# Mutating a minibinder against a Legionella DUF2490 protein

The target is a DUF2490 domain-containing protein from Legionella septentrionalis.

Target sequence: MKINNLFSLLMLLFSSTLFAGKTFTGSWDGITLTTDPHKPFFFYFQTEGRFYNSYVRDELFTRSAIGYSASKKLSLWAGYDFFQSLHDSKEIVQGVWQQGQYQLIDVEKLTFTWRSRLEERFATFGAGTALRLRNRALIQFNKLIQNKLSPIIYDEVFLNLNHPDWVSSKTLSQNRFFLGARFPVKENTSVVMGYINRQNYNTYETTQDQVLSIMLEVTIE

Starting binder: DRMEKLVEKLVDNGSSVVIDDLDDMEEFVRRLRRKLVERKLSKALKAEVIPNEDGSYLIRAVKKKK

Predicted complex (target, then binder):
């Protein structure tokens, strides 16, 4: 690793420690269900509770999607998201989205996956449709620890493509970093758990969330 | 609900509100935006948040440009 690359990595690691503004801690706990992705069409469902040290931020999240396996490496998706505040049930965000997911590397030891998603979002607490682009790079180290545990790292960048009043005036909306692992429970079931650092670039102030994520992932055949 | 009454006063009277806590400010702003939608004012007005030097927040409804 060259000196400039090490310096860039260190500056990235330090950015969260130089953060000015409020930090929240939380837990995101959920279940995903996916049908067999080896078929041309497959379905995806997710439900997740998001809980924080500030309970007014607690929310329920659900997702439904249809995927199409366009090739061995490429899948195309369309889906629907529902977010509801557990503090104020009138605060709802809904979205529909379109996604391409591509496996840049898929070998025995390692997968590297790129994901791009365009979202059209609607809120009960604001007018206008918010357009958001998300891009994620994900690396999984297949069964690296004890021939079972697969470390996972990803980073996801969220970009506002327009600015209705209820979203940030900034183009960079959010950055989400994950460090954790996949642990198989049984043949079609895994637990993915880890740390999420989410940077929220609000109009008035940047905030961050430090989250323990626990996801039970089930494949239905 | 005390926060809902403050939101209604702000919308009715055009006053401003100062809130110290970030969570309370964000909840107030969401309620204000929702009230503007309910009263069909969201095309004409928007919520504005101005951070003060002491760490509090000034919140008001302002006219939208054009």

Every structure and outcome here is a computed prediction, not a measurement.

## Methionine in place of Arg33

Binder Arg33, on the second helix, hydrogen-bonds to the backbone of target Asp165 and rests against Trp166. What does methionine do there?

The modelled interaction gets much weaker, and the mutant has no reliable placement. The starting design may depend on that hydrogen bond, which methionine's side chain cannot make.

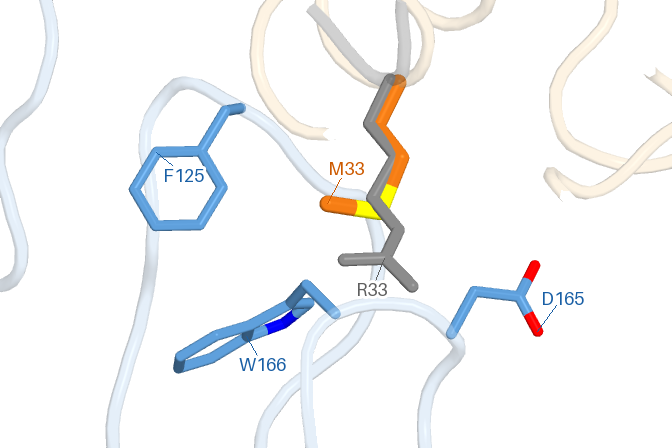
Methionine (orange) in place of Arg33 (gray), with target Phe125, Asp165 and Trp166 (blue). Throughout, dashed lines are the polar contacts of just the one model drawn; the description keeps to bonds found in a majority of the models.

## Tyrosine in place of Glu26, glutamate in place of Arg33

Binder Glu26, on the same helix, forms a salt bridge with target Arg57 and a hydrogen bond with Tyr204. What if it turns aromatic while position 33 reverses charge?

This mutant is far less likely to bind, by the model, and its contacts are uncertain. Target Asp165 might repel the new glutamate, but either mutation could be responsible.

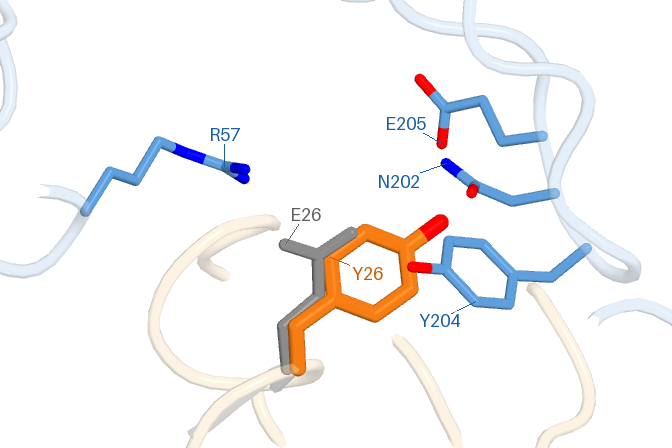
Tyrosine in place of Glu26, overlaid on the earlier pose, with target Arg57 and Tyr204.

## Aspartate in place of Glu26, lysine in place of Arg34

Binder Arg34 pairs with target Asp88 and Glu91 and lies against Lys90 and Phe125. What follows when it and Glu26 shorten but keep their charges?

Predicted binding weakens sharply, leaving no trustworthy pose. Lysine may be a poor substitute for arginine's broad charged group, though its effect is not isolated.

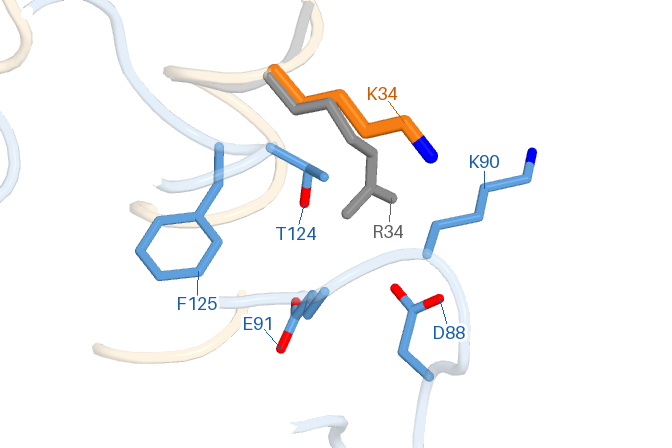
Lysine in place of Arg34, overlaid on the earlier pose, with target Asp88, Glu91 and Phe125.

## Lysines in place of Asp20 and Arg30

Binder Asp20 sits in a loop without lasting target contact, while helical Arg30 pairs with target Glu91 and leans on Phe125. How do two lysines compare?

The modelled interaction is about the same, so the starting sequence remains the working design. Lys20 finds no partner and Lys30 keeps both, suggesting that either long, positive side chain serves at position 30.

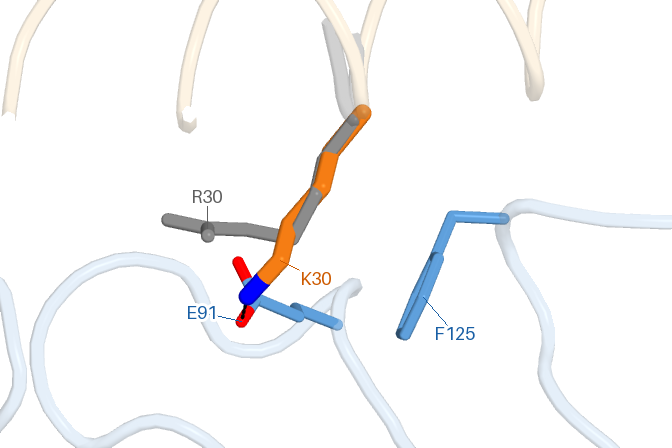
Lysine in place of Arg30, with target Glu91 and Phe125.

## Tyrosine in place of Leu22, leucine in place of Val37

Toward opposite ends of the second helix, binder Leu22 touches target Lys22 and Phe24, and binder Val37 touches target Gly126. What comes of enlarging both?

The pair is predicted to strengthen binding and enters the working design. Both keep their partners, with Tyr22 adding target Thr207 and Leu37 adding Ala127, although binder Asp23 loses its salt bridge to target Arg57. Broader packing at either end may explain the gain.

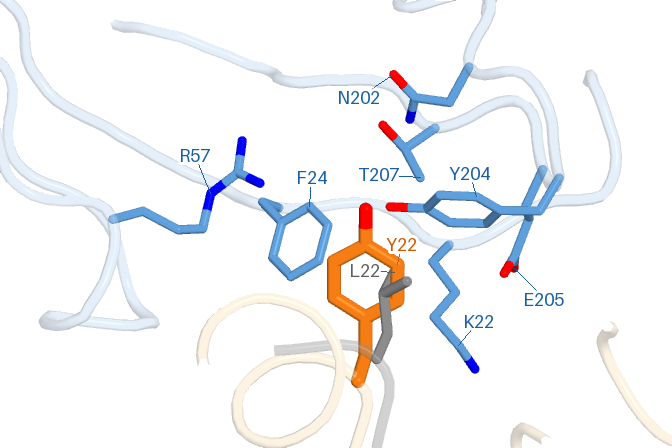
Tyrosine in place of Leu22, with target Lys22, Phe24 and Thr207.

## Valine in place of Arg33, aspartate in place of Tyr57

Binder Tyr57, on the third strand, hydrogen-bonds to target Glu205. How does an acid fare there, with valine replacing Arg33 beside target Asp165 and Trp166?

By the model, binding becomes far less likely, and no dependable arrangement emerges. Asp57 may repel Glu205, while valine is short and generally suits helices poorly.

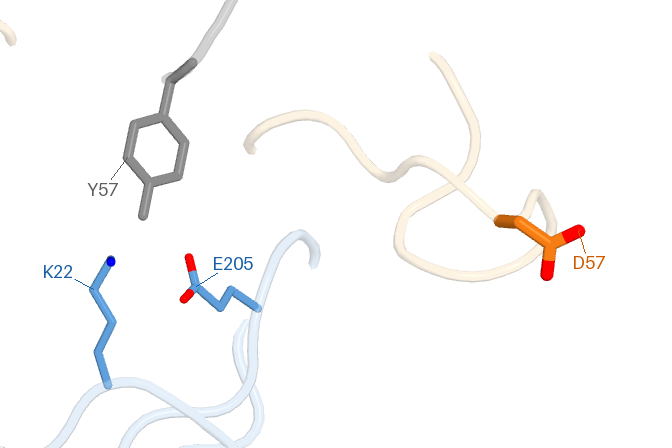
Aspartate in place of Tyr57, overlaid on the earlier pose, with target Lys22 and Glu205.

## Alanine in place of Lys35

Binder Lys35 lies on the second helix but makes no consistent target contact. Does trimming it matter?

Predicted binding is essentially unchanged, and the mutation is left behind. Ala35 also stays clear of the target, and the contacts that shift elsewhere apparently have little net effect.

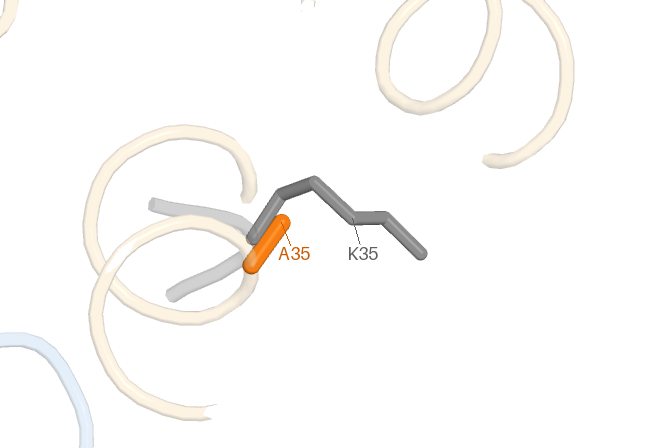
Alanine in place of Lys35, with no target residue near enough to draw.

## Alanine in place of Asp23

Binder Asp23, early in the second helix, hydrogen-bonds to target Ser54 and touches Val56. What happens with only a methyl group here?

The modelled interaction gets stronger, and the working design takes on Ala23. It nestles against target Phe24 and Arg57, while binder Glu27 now rests on target His87. A small nonpolar group probably fits here better than a carboxylate, which is costly to strip of water.

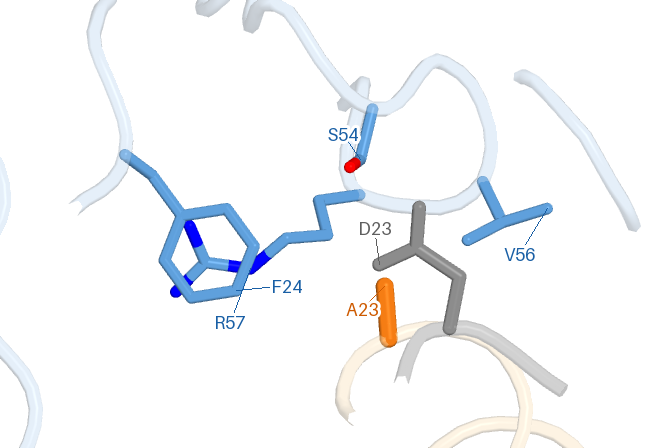
Alanine in place of Asp23, with target Phe24, Ser54, Val56 and Arg57.

## Lysine in place of Arg34, phenylalanine in place of Lys64

Binder Arg34 now pairs with target Asp88, and binder Lys64, in a loop, with target Asp165. What if the first keeps its charge and the second turns aromatic?

The mutant is much less likely to bind, by the model, which cannot place it with confidence. Phenylalanine cannot form a salt bridge and lysine may not reproduce arginine's contacts, so both are suspects.

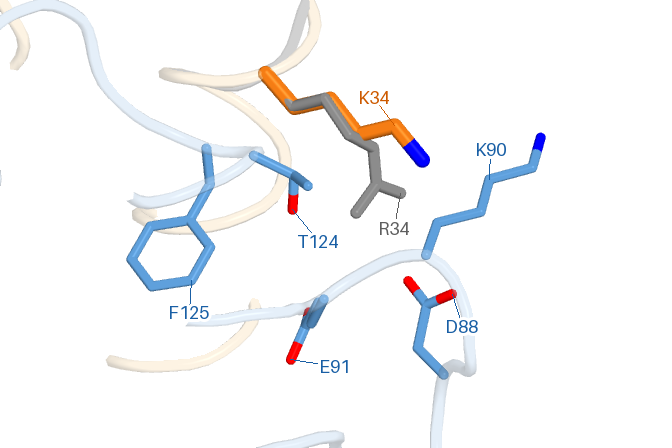
Lysine in place of Arg34, overlaid on the earlier pose, with target Asp88, Lys90 and Phe125.

## Methionine in place of Arg33, histidine in place of Ser42

Binder Arg33 still meets target Asp165 and Trp166, and the binder's loop residue Ser42 grazes target Ala127. How does this combination fare?

It is predicted to strengthen binding, and both mutations are kept. Met33 lies against target Phe125 and Trp166, His42 only brushes Ala127 and Asp165, and binder Leu37 lets go of Ala127.

Flexible, nonpolar methionine plausibly suits those aromatic rings. Yet alone in the starting design it greatly weakens predicted binding, so its value seems to depend on His42 or the mutations adopted since.

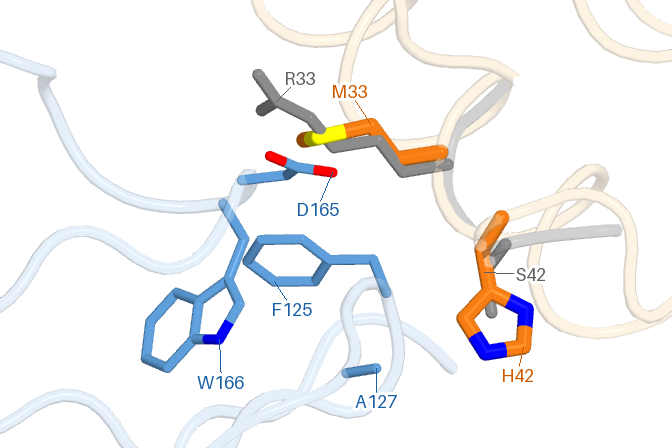
Methionine in place of Arg33 and histidine in place of Ser42, with target Phe125, Ala127, Asp165 and Trp166.

## Tryptophan in place of Met3, alanine in place of Glu27

Binder Met3, on the first helix, has no stable target contact. Binder Glu27 touches target His87, close to Asp88 and Glu91. What results from enlarging one and trimming the other?

Binding becomes more likely, by the model, and this mutant becomes the working design. Ala27 meets target Val56, Trp3 just skims His87, and binder Arg34 gains contact with target Thr124. Relief of repulsion between acids is a reasonable explanation, although tryptophan may contribute.

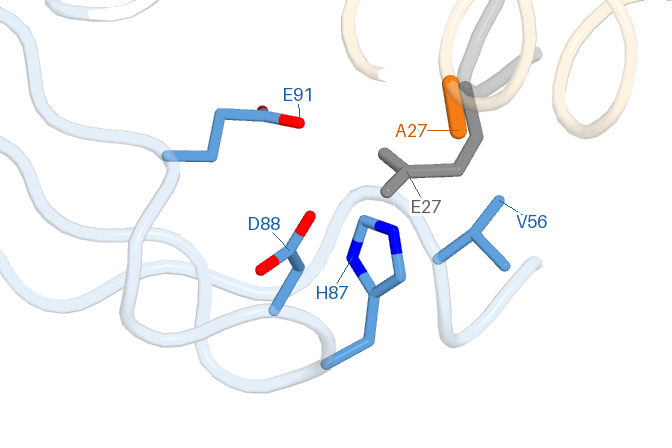
Alanine in place of Glu27, with target Val56, His87, Asp88 and Glu91.

## Glutamines in place of Arg31 and Arg34

Both binder arginines form salt bridges with target Asp88, and Arg34 also lies along Lys90, Thr124 and Phe125. What do neutral, polar side chains do here?

The modelled interaction gets weaker, so the arginines stay. Gln31 only grazes target His87, Asp88 and Glu91, and Gln34 retains just Phe125. This acidic patch probably favors positive partners.

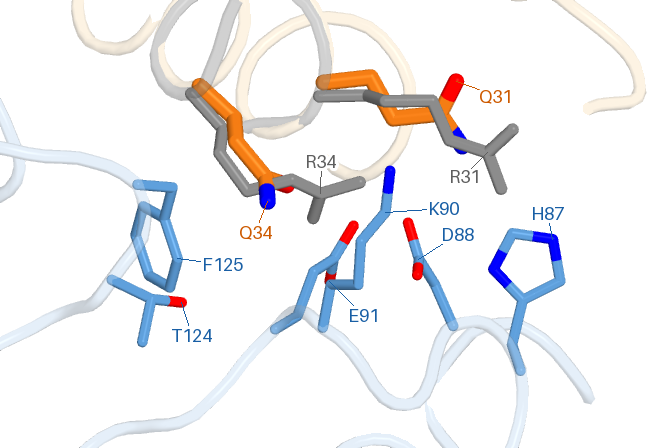
Glutamines in place of Arg31 and Arg34, with target Asp88, Glu91 and Phe125.

## Aspartate in place of Glu26

Binder Glu26 still pairs with target Arg57. What is the effect of shortening it by one carbon, with nothing else altered?

The prediction hardly moves, and Glu26 is retained. Asp26 makes no lasting target contact, so the salt bridge appears dispensable in this design. That casts suspicion on Lys34 in their earlier pairing, though the surrounding sequence differs.

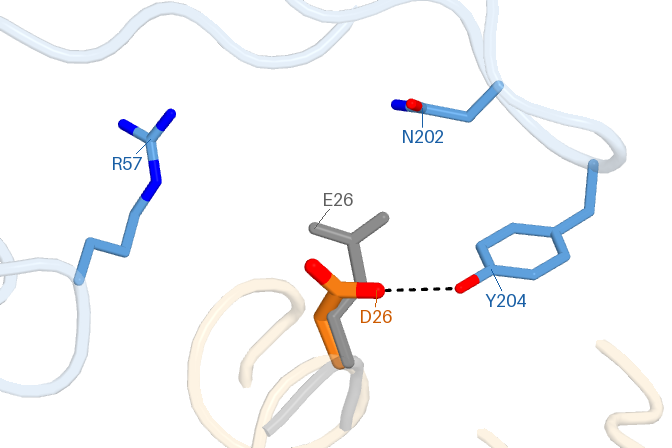
Aspartate in place of Glu26, with target Arg57, Asn202 and Tyr204.

## Alanines in place of Arg31 and Leu37

Binder Arg31 pairs with target Asp88, and binder Leu37 covers target Gly126. How does the design respond to trimming both?

The mutations are predicted to weaken binding greatly and are dropped. Neither alanine holds a target contact, and binder Arg34 slips off target Thr124. Both side chains are probably too short, though their shares of the loss are unknown.

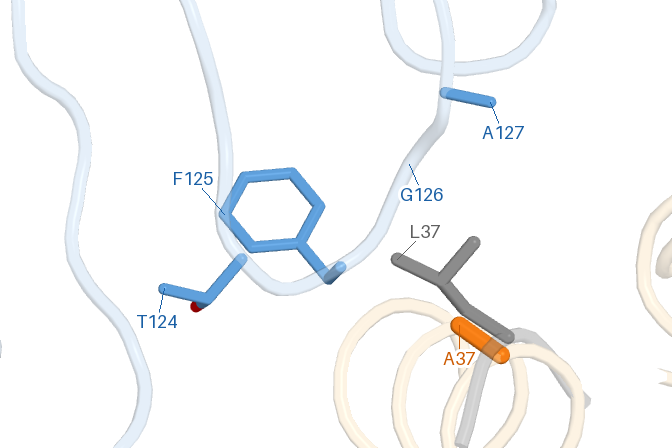
Alanine in place of Leu37, with target Thr124, Phe125, Gly126 and Ala127.

## Leucine in place of Met25, histidine in place of Lys64

Binder Met25, on the second helix, has no regular target partner at this stage, while Lys64 pairs with target Asp165. Where do these replacements lead?

By the model, the mutant is less likely to bind, and it is set aside. Leu25 is also unengaged, and the largely neutral His64 scarcely reaches Asp165. The lost salt bridge is the likelier cause.

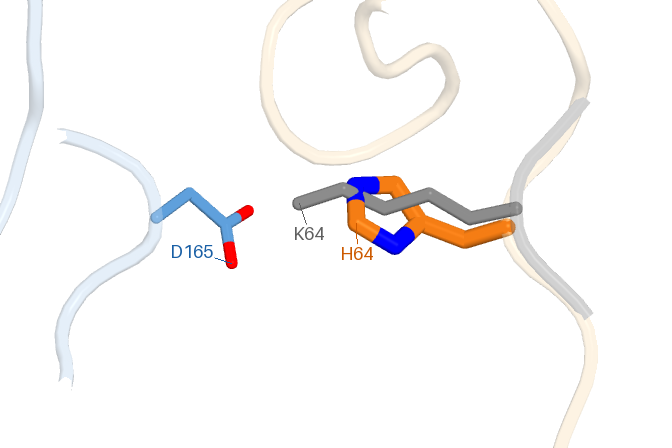
Histidine in place of Lys64, with target Asp165.

## What the predictions favor

The best design carries Trp3, Tyr22, Ala23, Ala27, Met33, Leu37 and His42. By the model, it is far more likely to bind than the start, with a confidently predicted interface.

Final binder: DRWEKLVEKLVDNGSSVVIDDYADMEAFVRRLMRKLLERKLHKALKAEVIPNEDGSYLIRAVKKKK

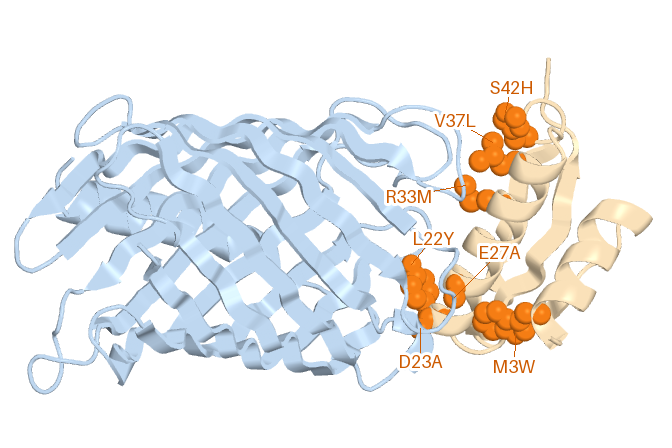
The final complex, with the target pale blue, the binder pale orange and mutated side chains as orange spheres.

The binder's second helix carries most of the interface. The predictions favor positive side chains facing target Asp88 and Glu91: arginine or lysine at 30, and arginines at 31 and 34. Around these they favor packing, with tyrosine at 22 against target Phe24 and Thr207, small alanines at 23 and 27 against Phe24 and Val56 respectively, and leucine at 37 over Gly126. Methionine at 33 fits against target Phe125 and Trp166, but is favored only alongside other mutations.

Beyond the helix, binder Val49 rests on target Tyr204, Tyr57 hydrogen-bonds to target Glu205, and Lys64 pairs with target Asp165. The predictions argue against acids at 23, 27, 33 and 57, shortening 31, 34 or 37, and removing the charge at 64, though most of these cautions rest on paired mutations.